Mutating a nanobody against a Campylobacter concisus MafI family immunity protein

A helical tyrosine, flanked by acidic side chains and a few hydrophobic ones, marked the binding site on the target, a MafI family immunity protein from Campylobacter concisus. All structures and binding changes described here were computed, and none was checked by measurement.

Target sequence: MIKKDNNLEFIHSILSKLLNNYEEKFTNLKMSDFIKNEMINMDYGEYGVVLEDLCVQLYEYDIKVSVEDFEMIKEAAKIIGINKDVYDFLRLV

Starting nanobody sequence: QLQLVESGGGLVQAGGSMRLSCAASRNIELLTVGWHRQAPGKQRELVAKIKEDGINYADSVKGRFTISRDNTKNTVYLQMNSLKVEDTAVYYCAALDRDKSKFYWGQGTQVTVSS

Predicted complex (target, then binder):
């Protein structure tokens, strides 16, 4: 129980950092509403939705992902229980 | 949900051509569908993808490969020309349903380019 609460705080921290890392790129694509909407999903604890949505948009718009960010995505997916199929598409820098 | 079946792979001489097909179990018009490849000992990489409003190619295949689709047959094609030994890989069809945030993979088809 306490370990699960720490995992949720950790996931929140990772996803917040990821959204921040890509916010400028999405703003340049005229997609600032995507970031705003995912921040709302974070407020409601929809972490799986946020991670899946982020990976989808990174793939769709050909945004390459740093090794550091990719490792954060993998770690978050593992803790949330999301299949690697969601991030295996991602292109690395 | 969505099944993807690749076909058309095999052995081809360098400089030759080959066409891959990816048959989908349902309509793909609104999906992003593409080809990825994985060479031995390497990471899987995007080759080409076709979206509702555009096409994207990896730099290494630009000018040699062409992706196309036939929505009436729920099929995406990869025409590969001027093949190089470096194109040797397992080629996977992949589809993204953006509305559901779901990725789908095919089983893969081997392409071997001999010198």
């Amino acid at each position: 129980m306490i370990k699960k609460d720490n995992n949720l705080e950790f996931i929140h921290s990772i996803l917040s950092k990821l959204l921040n890392n890509y916010e400028e790129k999405f703003t340049n694509l005229k997609m600032s509403d995507f970031i705003k909407n995912e921040m709302i999903n974070m407020d409601y604890g929809e972490y799986g939705v946020v991670l899946e949505d982020l990976c989808v948009q990174l793939y769709e718009y050909d945004i390459k992902v740093s090794v550091e960010d990719f490792e954060m995505i993998k770690e978050a997916a593992k803790i949330i229980g999301i299949n690697k199929d969601v991030y295996d598409f991602l292109r690395l820098v | 949900q969505l099944q993807l079946v690749e076909s058309g792979g095999g052995l081809v001489q360098a400089g030759g051509s080959m066409r891959l097909s990816c048959a989908a179990s349902r309509n793909i018009e609104l999906l992003t569908v593409g080809w990825h490849r994985q060479a031995p000992g390497k990471q899987r990489e995007l080759v080409a993808k076709i979206k509702e409003d555009g096409i994207n190619y990896a730099d290494s295949v630009k000018g040699r490969f062409t992706i196309s689709r036939d929505n009436t047959k729920n099929t995406v094609y990869l025409q590969m020309n001027s093949l190089k030994v470096e194109d040797t890989a397992v080629y996977y069809c992949a589809a993204l349903d953006r509305d559901k945030s779901k990725f789908y993979w095919g089983q893969g088809t081997q392409v071997t380019v001999s010198s």

That tyrosine, target Tyr59, lay against binder His36, Leu46, Lys49, Leu96 and Phe103. Polar residues from the binder's three CDR loops reached the target's Glu52, Asp53, Glu60 and Asp62. Numbering is sequential along each chain rather than by an antibody scheme, and the binder had a Glu52 and an Asp53 of its own. Each variant was made from, and compared with, the best design so far, called the incumbent.

(1) The D53G variant was predicted to be about as good a binder as the incumbent. Neither aspartate nor glycine at this CDR2 position held a steady contact. Nearby, binder Lys51 gained a salt bridge to target Glu60 and binder Asn56 a hydrogen bond to target Arg91, without evident net benefit. The starting design stayed.

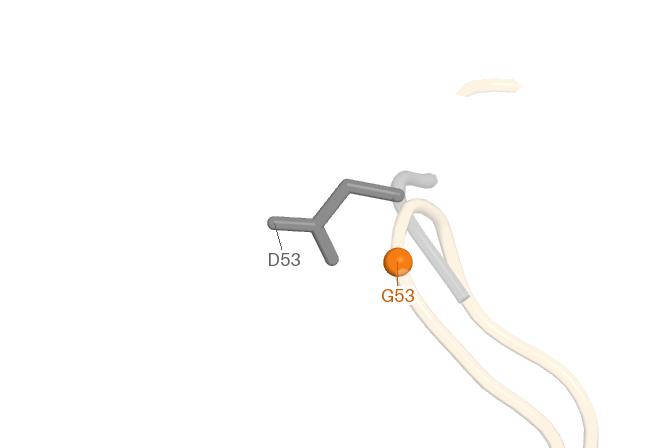
Binder mutation D53G, with the old side chain gray and the new one orange; target residues, blue in other close-ups, are too distant to be drawn. Dashes in these pictures mark polar contacts in a single prediction; the description keeps to bonds found in a majority of the models.

(2) Variant T32N+F103Q was modelled as strongly affinity-lowering. Binder Thr32 in CDR1 had hydrogen-bonded to target Glu60, and binder Phe103 in CDR3 had rested against target Tyr59 and Phe89. The variant could not be placed reliably on the target. A polar amide probably suited that aromatic patch poorly, although either mutation could have been responsible.

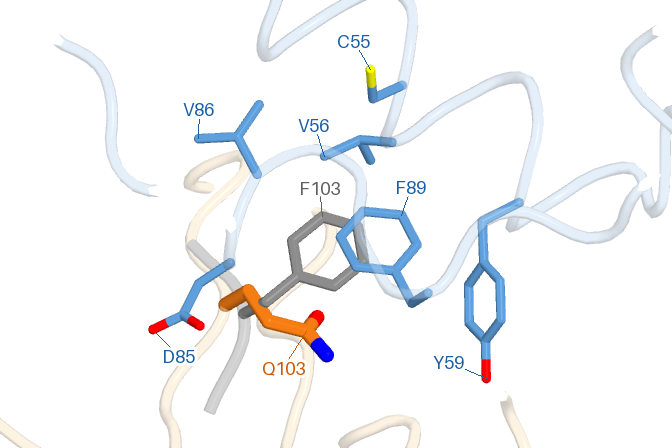
Binder mutation F103Q, with target residues including Val56, Tyr59 and Phe89.

(3) For K49G, the predicted outcome was a large loss of affinity. This CDR2 lysine had lain against target Tyr59, hydrogen-bonded to the backbone of target Tyr59 and Glu60, and formed a salt bridge with target Asp62. Glycine has no side chain to do any of this, and no dependable binding mode emerged, suggesting that the lysine was an anchor.

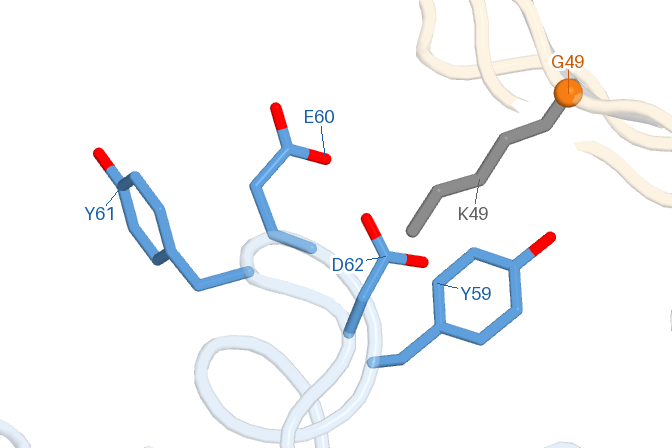
Binder mutation K49G, laid onto the earlier design's pose, with target Tyr59, Glu60, Tyr61 and Asp62.

(4) The T32I+E52R+D53G variant was predicted to leave the binder far less able to bind the target. Isoleucine removed the hydroxyl with which binder Thr32 had engaged target Glu60, whereas binder Glu52 and Asp53 had lacked stable partners. The missing hydroxyl was a plausible cause, but the complex was too uncertain to interpret and no mutation was isolated.

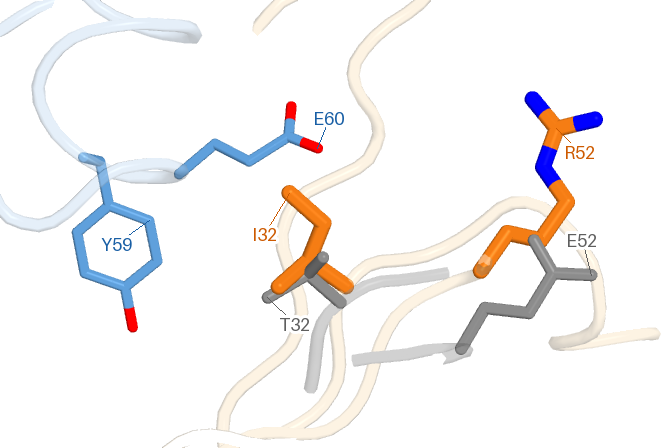
Binder mutations T32I+E52R, with target Tyr59 and Glu60.

(5) With F103L, the binder was expected to bind about as tightly. Leucine kept the packing against target Tyr59 and Phe89, so a hydrophobic side chain apparently sufficed without a ring. Elsewhere, binder Arg98 lost its salt bridge to target Glu60, and binder Trp105 its contact with target Asp85. The mutation was not carried forward.

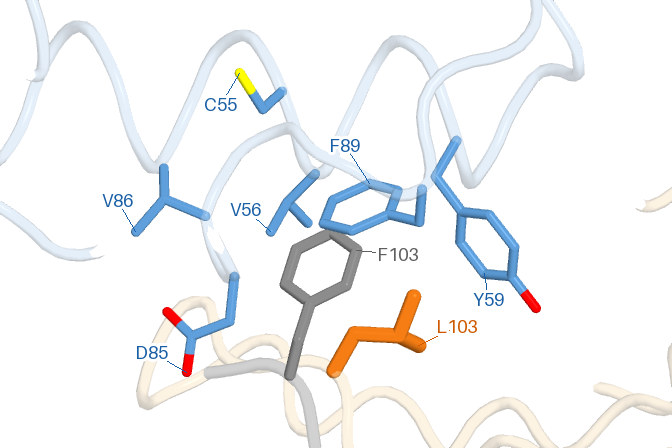
Binder mutation F103L, with target residues including Val56, Tyr59 and Phe89.

(6) The T32V+N56K+S101A variant was computed to be a worse binder than the incumbent. Binder Thr32, Asn56 and Ser101 had hydrogen-bonded to target Glu60, Asp62 and Asp53, respectively. Valine and alanine have no hydroxyl to offer a carboxylate, which may explain the loss, but the variant's position on the target was too doubtful to show new contacts.

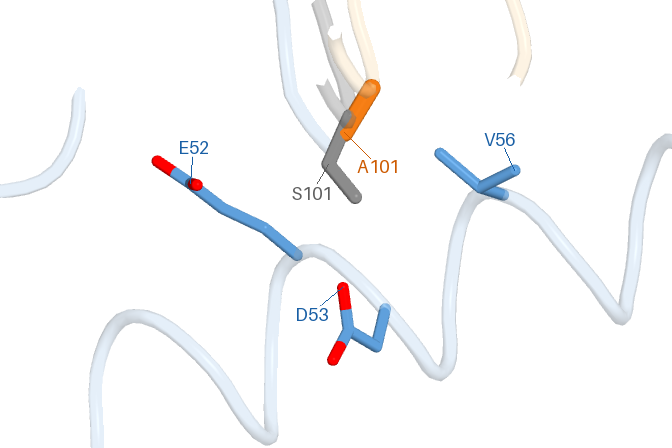
Binder mutation S101A, with target Glu52, Asp53 and Val56.

(7) Variant K51S+K102T was modelled as affinity-lowering. Binder Lys51 in CDR2 had hydrogen-bonded to the backbone of target Glu60, and binder Lys102 in CDR3 had paired with target Glu52. Neither shorter replacement kept a steady contact, and binder Lys49 lost its bond to the target Tyr59 backbone. Giving up reach and positive charge beside an acidic surface was a likely cost of the pair.

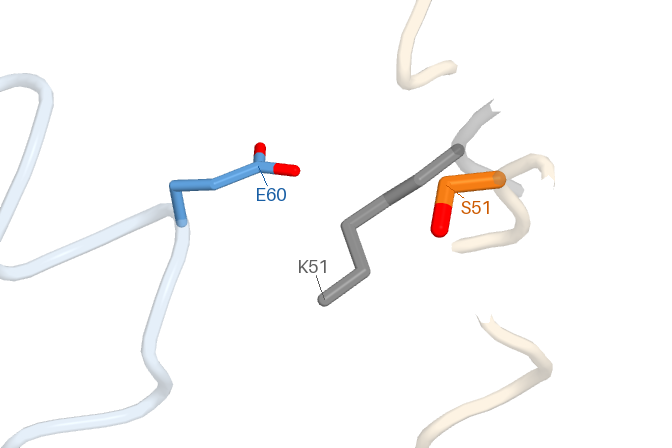
Binder mutation K51S, with target Glu60.

(8) For R98N+S101D+Y104H, all in CDR3, the predicted outcome was a loss of affinity. Binder Arg98 had hydrogen-bonded to target Gln57 and formed a salt bridge with target Glu60; asparagine did neither. Binder Asp101 lost the serine's bond to target Asp53 and only grazed target Glu52 and Val56, perhaps repelled by the acids there. Binder position 104 had no lasting contact before or after.

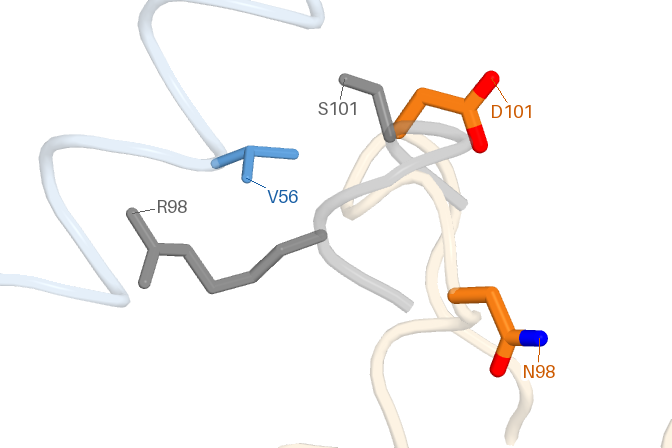
Binder mutations R98N+S101D, with the old binder laid onto the new pose beside target Val56.

(9) The N56K variant was predicted to leave the binder better able to bind the target. The new CDR2 lysine traded a hydrogen bond to target Asp62 for packing against it, though it sat near the like charge of target Arg91. Binder Lys51 gained a salt bridge to target Glu60, binder Ser101 met target Val56, and binder Trp105 left target Asp85 and hydrogen-bonded to target Asp88. Extra positive charge probably suited the acidic site, and the loss in variant 6 now pointed to its other mutations. This design became the incumbent.

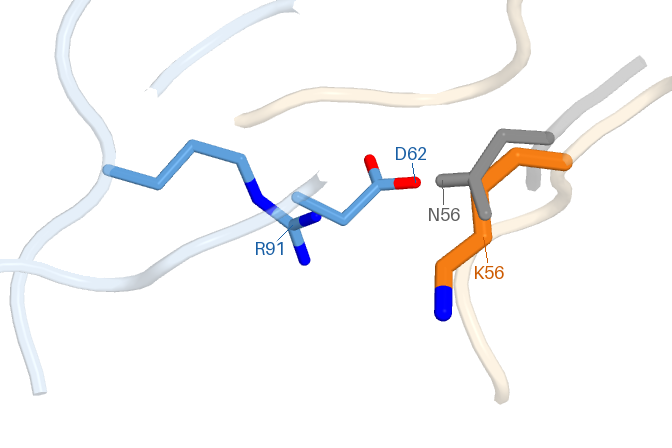
Binder mutation N56K, with target Asp62 and Arg91.

(10) With D53G+S101A, the binder was expected to bind less tightly. Binder Ala101 still touched target Glu52 but lacked the serine's hydrogen bond to target Asp53 and its packing against target Val56. The bond from binder Trp105 to target Asp88 also disappeared. Since D53G had been neutral in the starting design, S101A was the likelier cause.

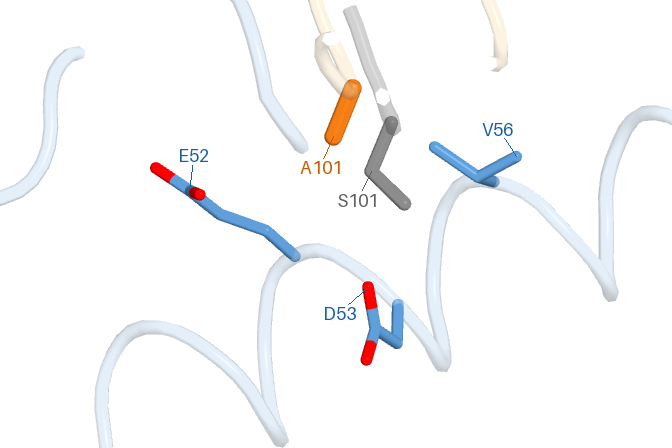
Binder mutation S101A, beside target Glu52, Asp53 and Val56.

(11) The T32I variant was computed to be a worse binder than the incumbent. Isoleucine leaned against target Glu60 where threonine had hydrogen-bonded to it, and the contacts of binder Ser101 with target Val56 and of binder Trp105 with target Asp88 weakened. This single mutation suggested that the carboxylate preferred a small hydroxyl partner to hydrocarbon bulk.

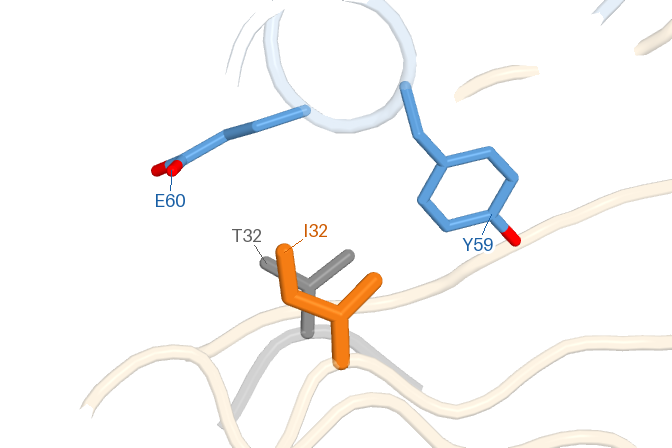
Binder mutation T32I, with target Tyr59 and Glu60.

(12) Variant E52R+R98Y+D99S was modelled as affinity-enhancing. Binder Arg52 hydrogen-bonded to target Tyr61, whereas the glutamate had had no regular partner. Binder Tyr98 gave up the arginine's salt bridge and merely brushed target Glu60, while binder position 99 stayed unengaged. Binder Lys51 moved its salt bridge from target Glu60 to Asp62, and binder Lys49 lost its bond to the target Glu60 backbone. Removing two acids may have eased repulsion from the target, but no single mutation could be credited. All three entered the incumbent.

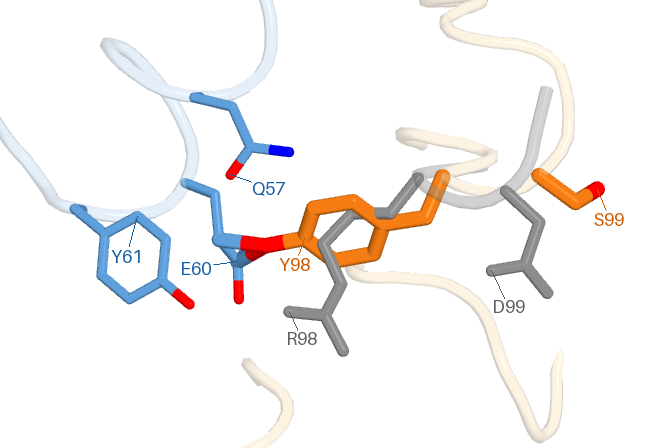
Binder mutations R98Y+D99S, with target Gln57, Glu60 and Tyr61.

(13) For K51S+Y98R+S101A, the predicted outcome was a large loss of affinity. Binder Arg98 regained its salt bridge to target Glu60, and binder Ser51 hydrogen-bonded to the same residue. These gains apparently did not offset the lost links from binder Lys51 to target Asp62 and from binder Ser101 to target Asp53. Binder Arg52 and Trp105 lost their hydrogen bonds too.

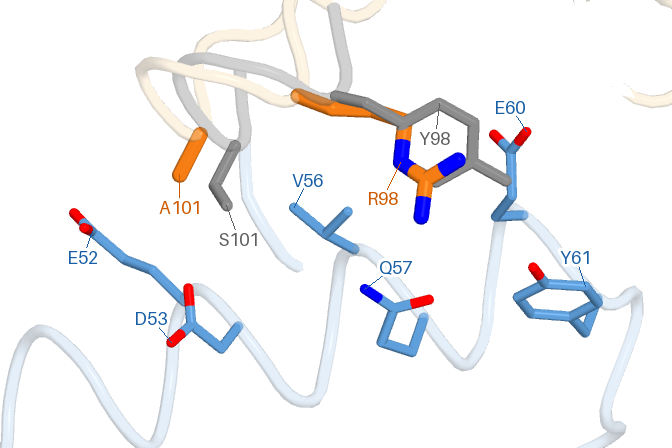
Binder mutations Y98R+S101A, with target residues including Asp53, Val56 and Glu60.

(14) The T32I+S101A variant was predicted to leave the binder far less able to bind the target. It removed the hydroxyls that had bonded to target Glu60 and Asp53, and yielded no trustworthy complex. The result was consistent with the losses in variants 10 and 11 compounding.

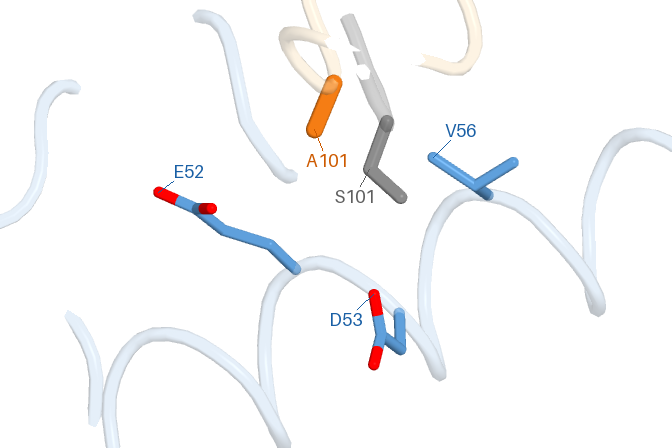
Binder mutation S101A, near target Glu52, Asp53 and Val56.

(15) With D53G, the binder was expected to bind much less tightly. Binder position 53 still made no steady contact, so direct interactions did not explain this. Binder Arg52 lost its bond to target Tyr61 and binder Ser101 its packing against target Glu52 and Val56, although binder Tyr98 gained a bond to target Gln57. Glycine may have loosened a loop that now carried Arg52, which would explain why it had been harmless in variant 1.

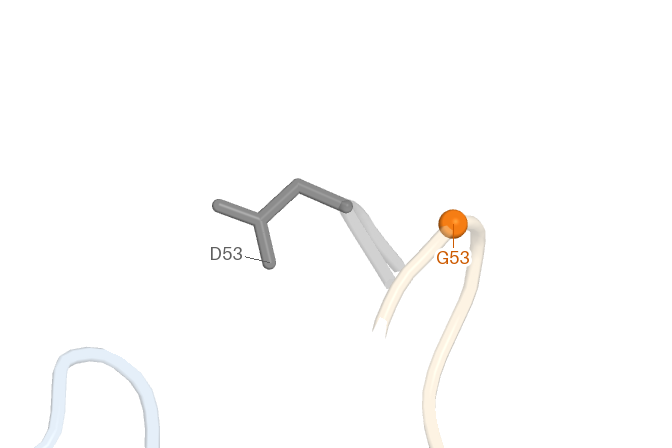
Binder mutation D53G, with no target residue near enough to be drawn.

(16) The E29V+Y98R+S101G variant was computed to be a far worse binder than the incumbent. Binder position 29 in CDR1 was unengaged either way, and binder Arg98 again paired with target Glu60. Binder Gly101 lost the bond to target Asp53 and only skimmed target Val56, while binder Leu46 left target Arg91 and binder Trp105 lost its bond to target Asp88. Loss of the serine was again a plausible but unisolated cause.

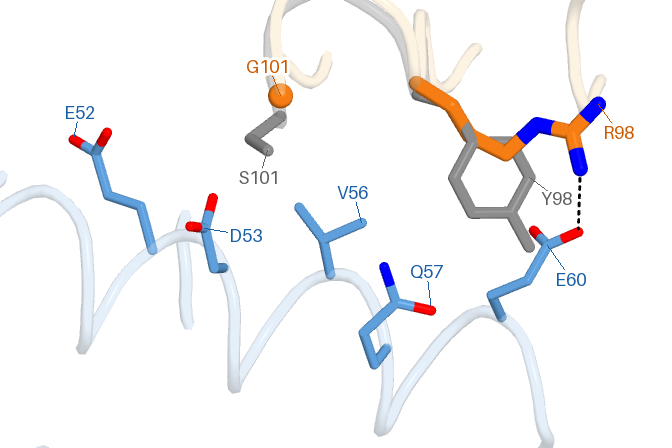
Binder mutations Y98R+S101G, with target residues including Asp53, Val56 and Glu60.

(17) Variant Y98L+K102T was modelled as affinity-enhancing. Binder Leu98 settled against target Val56 and Glu60, where tyrosine had made only glancing contact. Binder Lys102 had by now scarcely reached target Glu52 and Val56, so threonine, still brushing the valine, probably sacrificed little. Better hydrophobic packing was the likelier explanation, though the mutations were not separated. Both entered the incumbent.

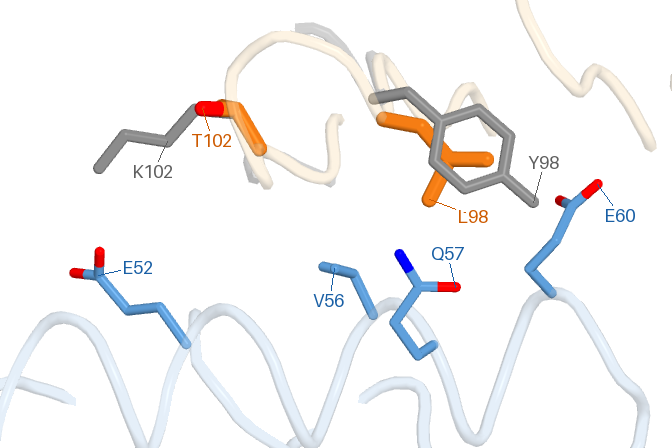
Binder mutations Y98L+K102T, with target Glu52, Val56, Gln57 and Glu60.

(18) For K51S+S101A, the predicted outcome was a large loss of affinity. Binder Ser51 lacked the salt bridge to target Asp62, and binder Ala101 the hydrogen bond to target Asp53; both kept only faint contact. The binder's own Asp53 came near the like charge of target Glu60, and binder Leu46 and Trp105 again lost interactions. Weakening CDR2 and CDR3 together appeared to unsettle the wider interface.

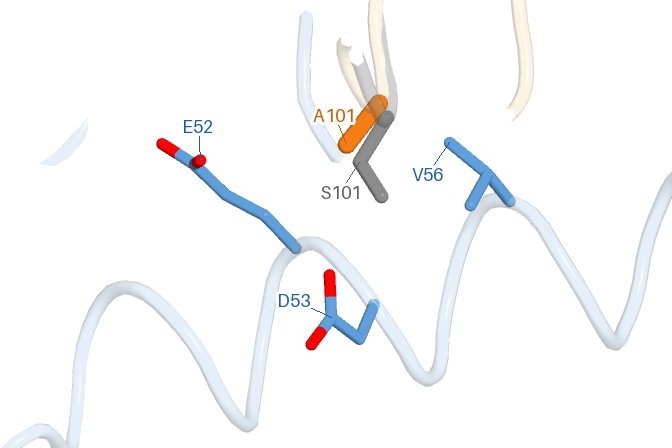
Binder mutation S101A, alongside target Glu52, Asp53 and Val56.

The best design overall was variant 17, which carried E52R+N56K+R98L+D99S+K102T relative to the start. It was predicted to bind far better than the starting nanobody, and its interface was modelled with confidence.

Final nanobody sequence: QLQLVESGGGLVQAGGSMRLSCAASRNIELLTVGWHRQAPGKQRELVAKIKRDGIKYADSVKGRFTISRDNTKNTVYLQMNSLKVEDTAVYYCAALDLSKSTFYWGQGTQVTVSS

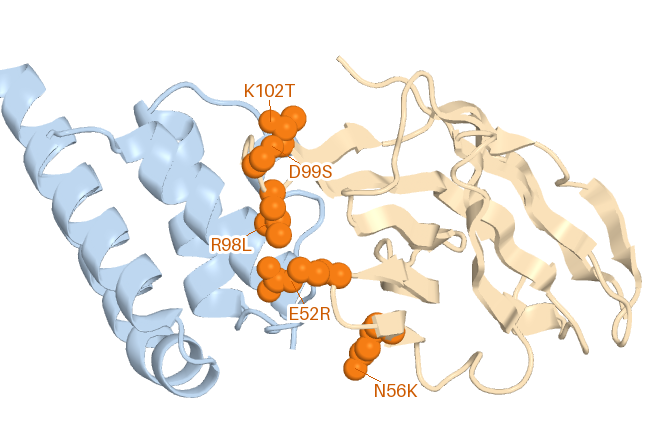
The whole final complex, with the target pale blue, the binder pale orange and the side chains that differ from the start as orange spheres.

The predictions favored a hydrophobic center over target Val56, Tyr59 and Phe89. Binder Leu96, Leu98 and Phe103 supplied it, with leucine also acceptable at position 103. Binder framework residues His36, Leu46 and Trp105 met target Tyr59, Arg91 and Asp88, respectively, but were never varied.

Around that center, the predictions favored lysines at binder positions 49, 51 and 56, gathered near target Asp62, and small hydroxyl side chains at binder positions 32 and 101, facing target Glu60 and Asp53. Single mutations supported binder Thr32, Lys49 and Lys56, whereas the case for Lys51 and Ser101 rested on combinations, all of them unfavorable. Binder Arg52 was retained, although its bond to target Tyr61 was not among the final contacts.

The predictions argued against shortening those lysines, removing those hydroxyls and, less certainly, placing an acid at binder position 101 or a polar residue at 103. They also disfavored glycine at binder position 53 in the later design, so a mutation tolerated in one background needed checking again in the next.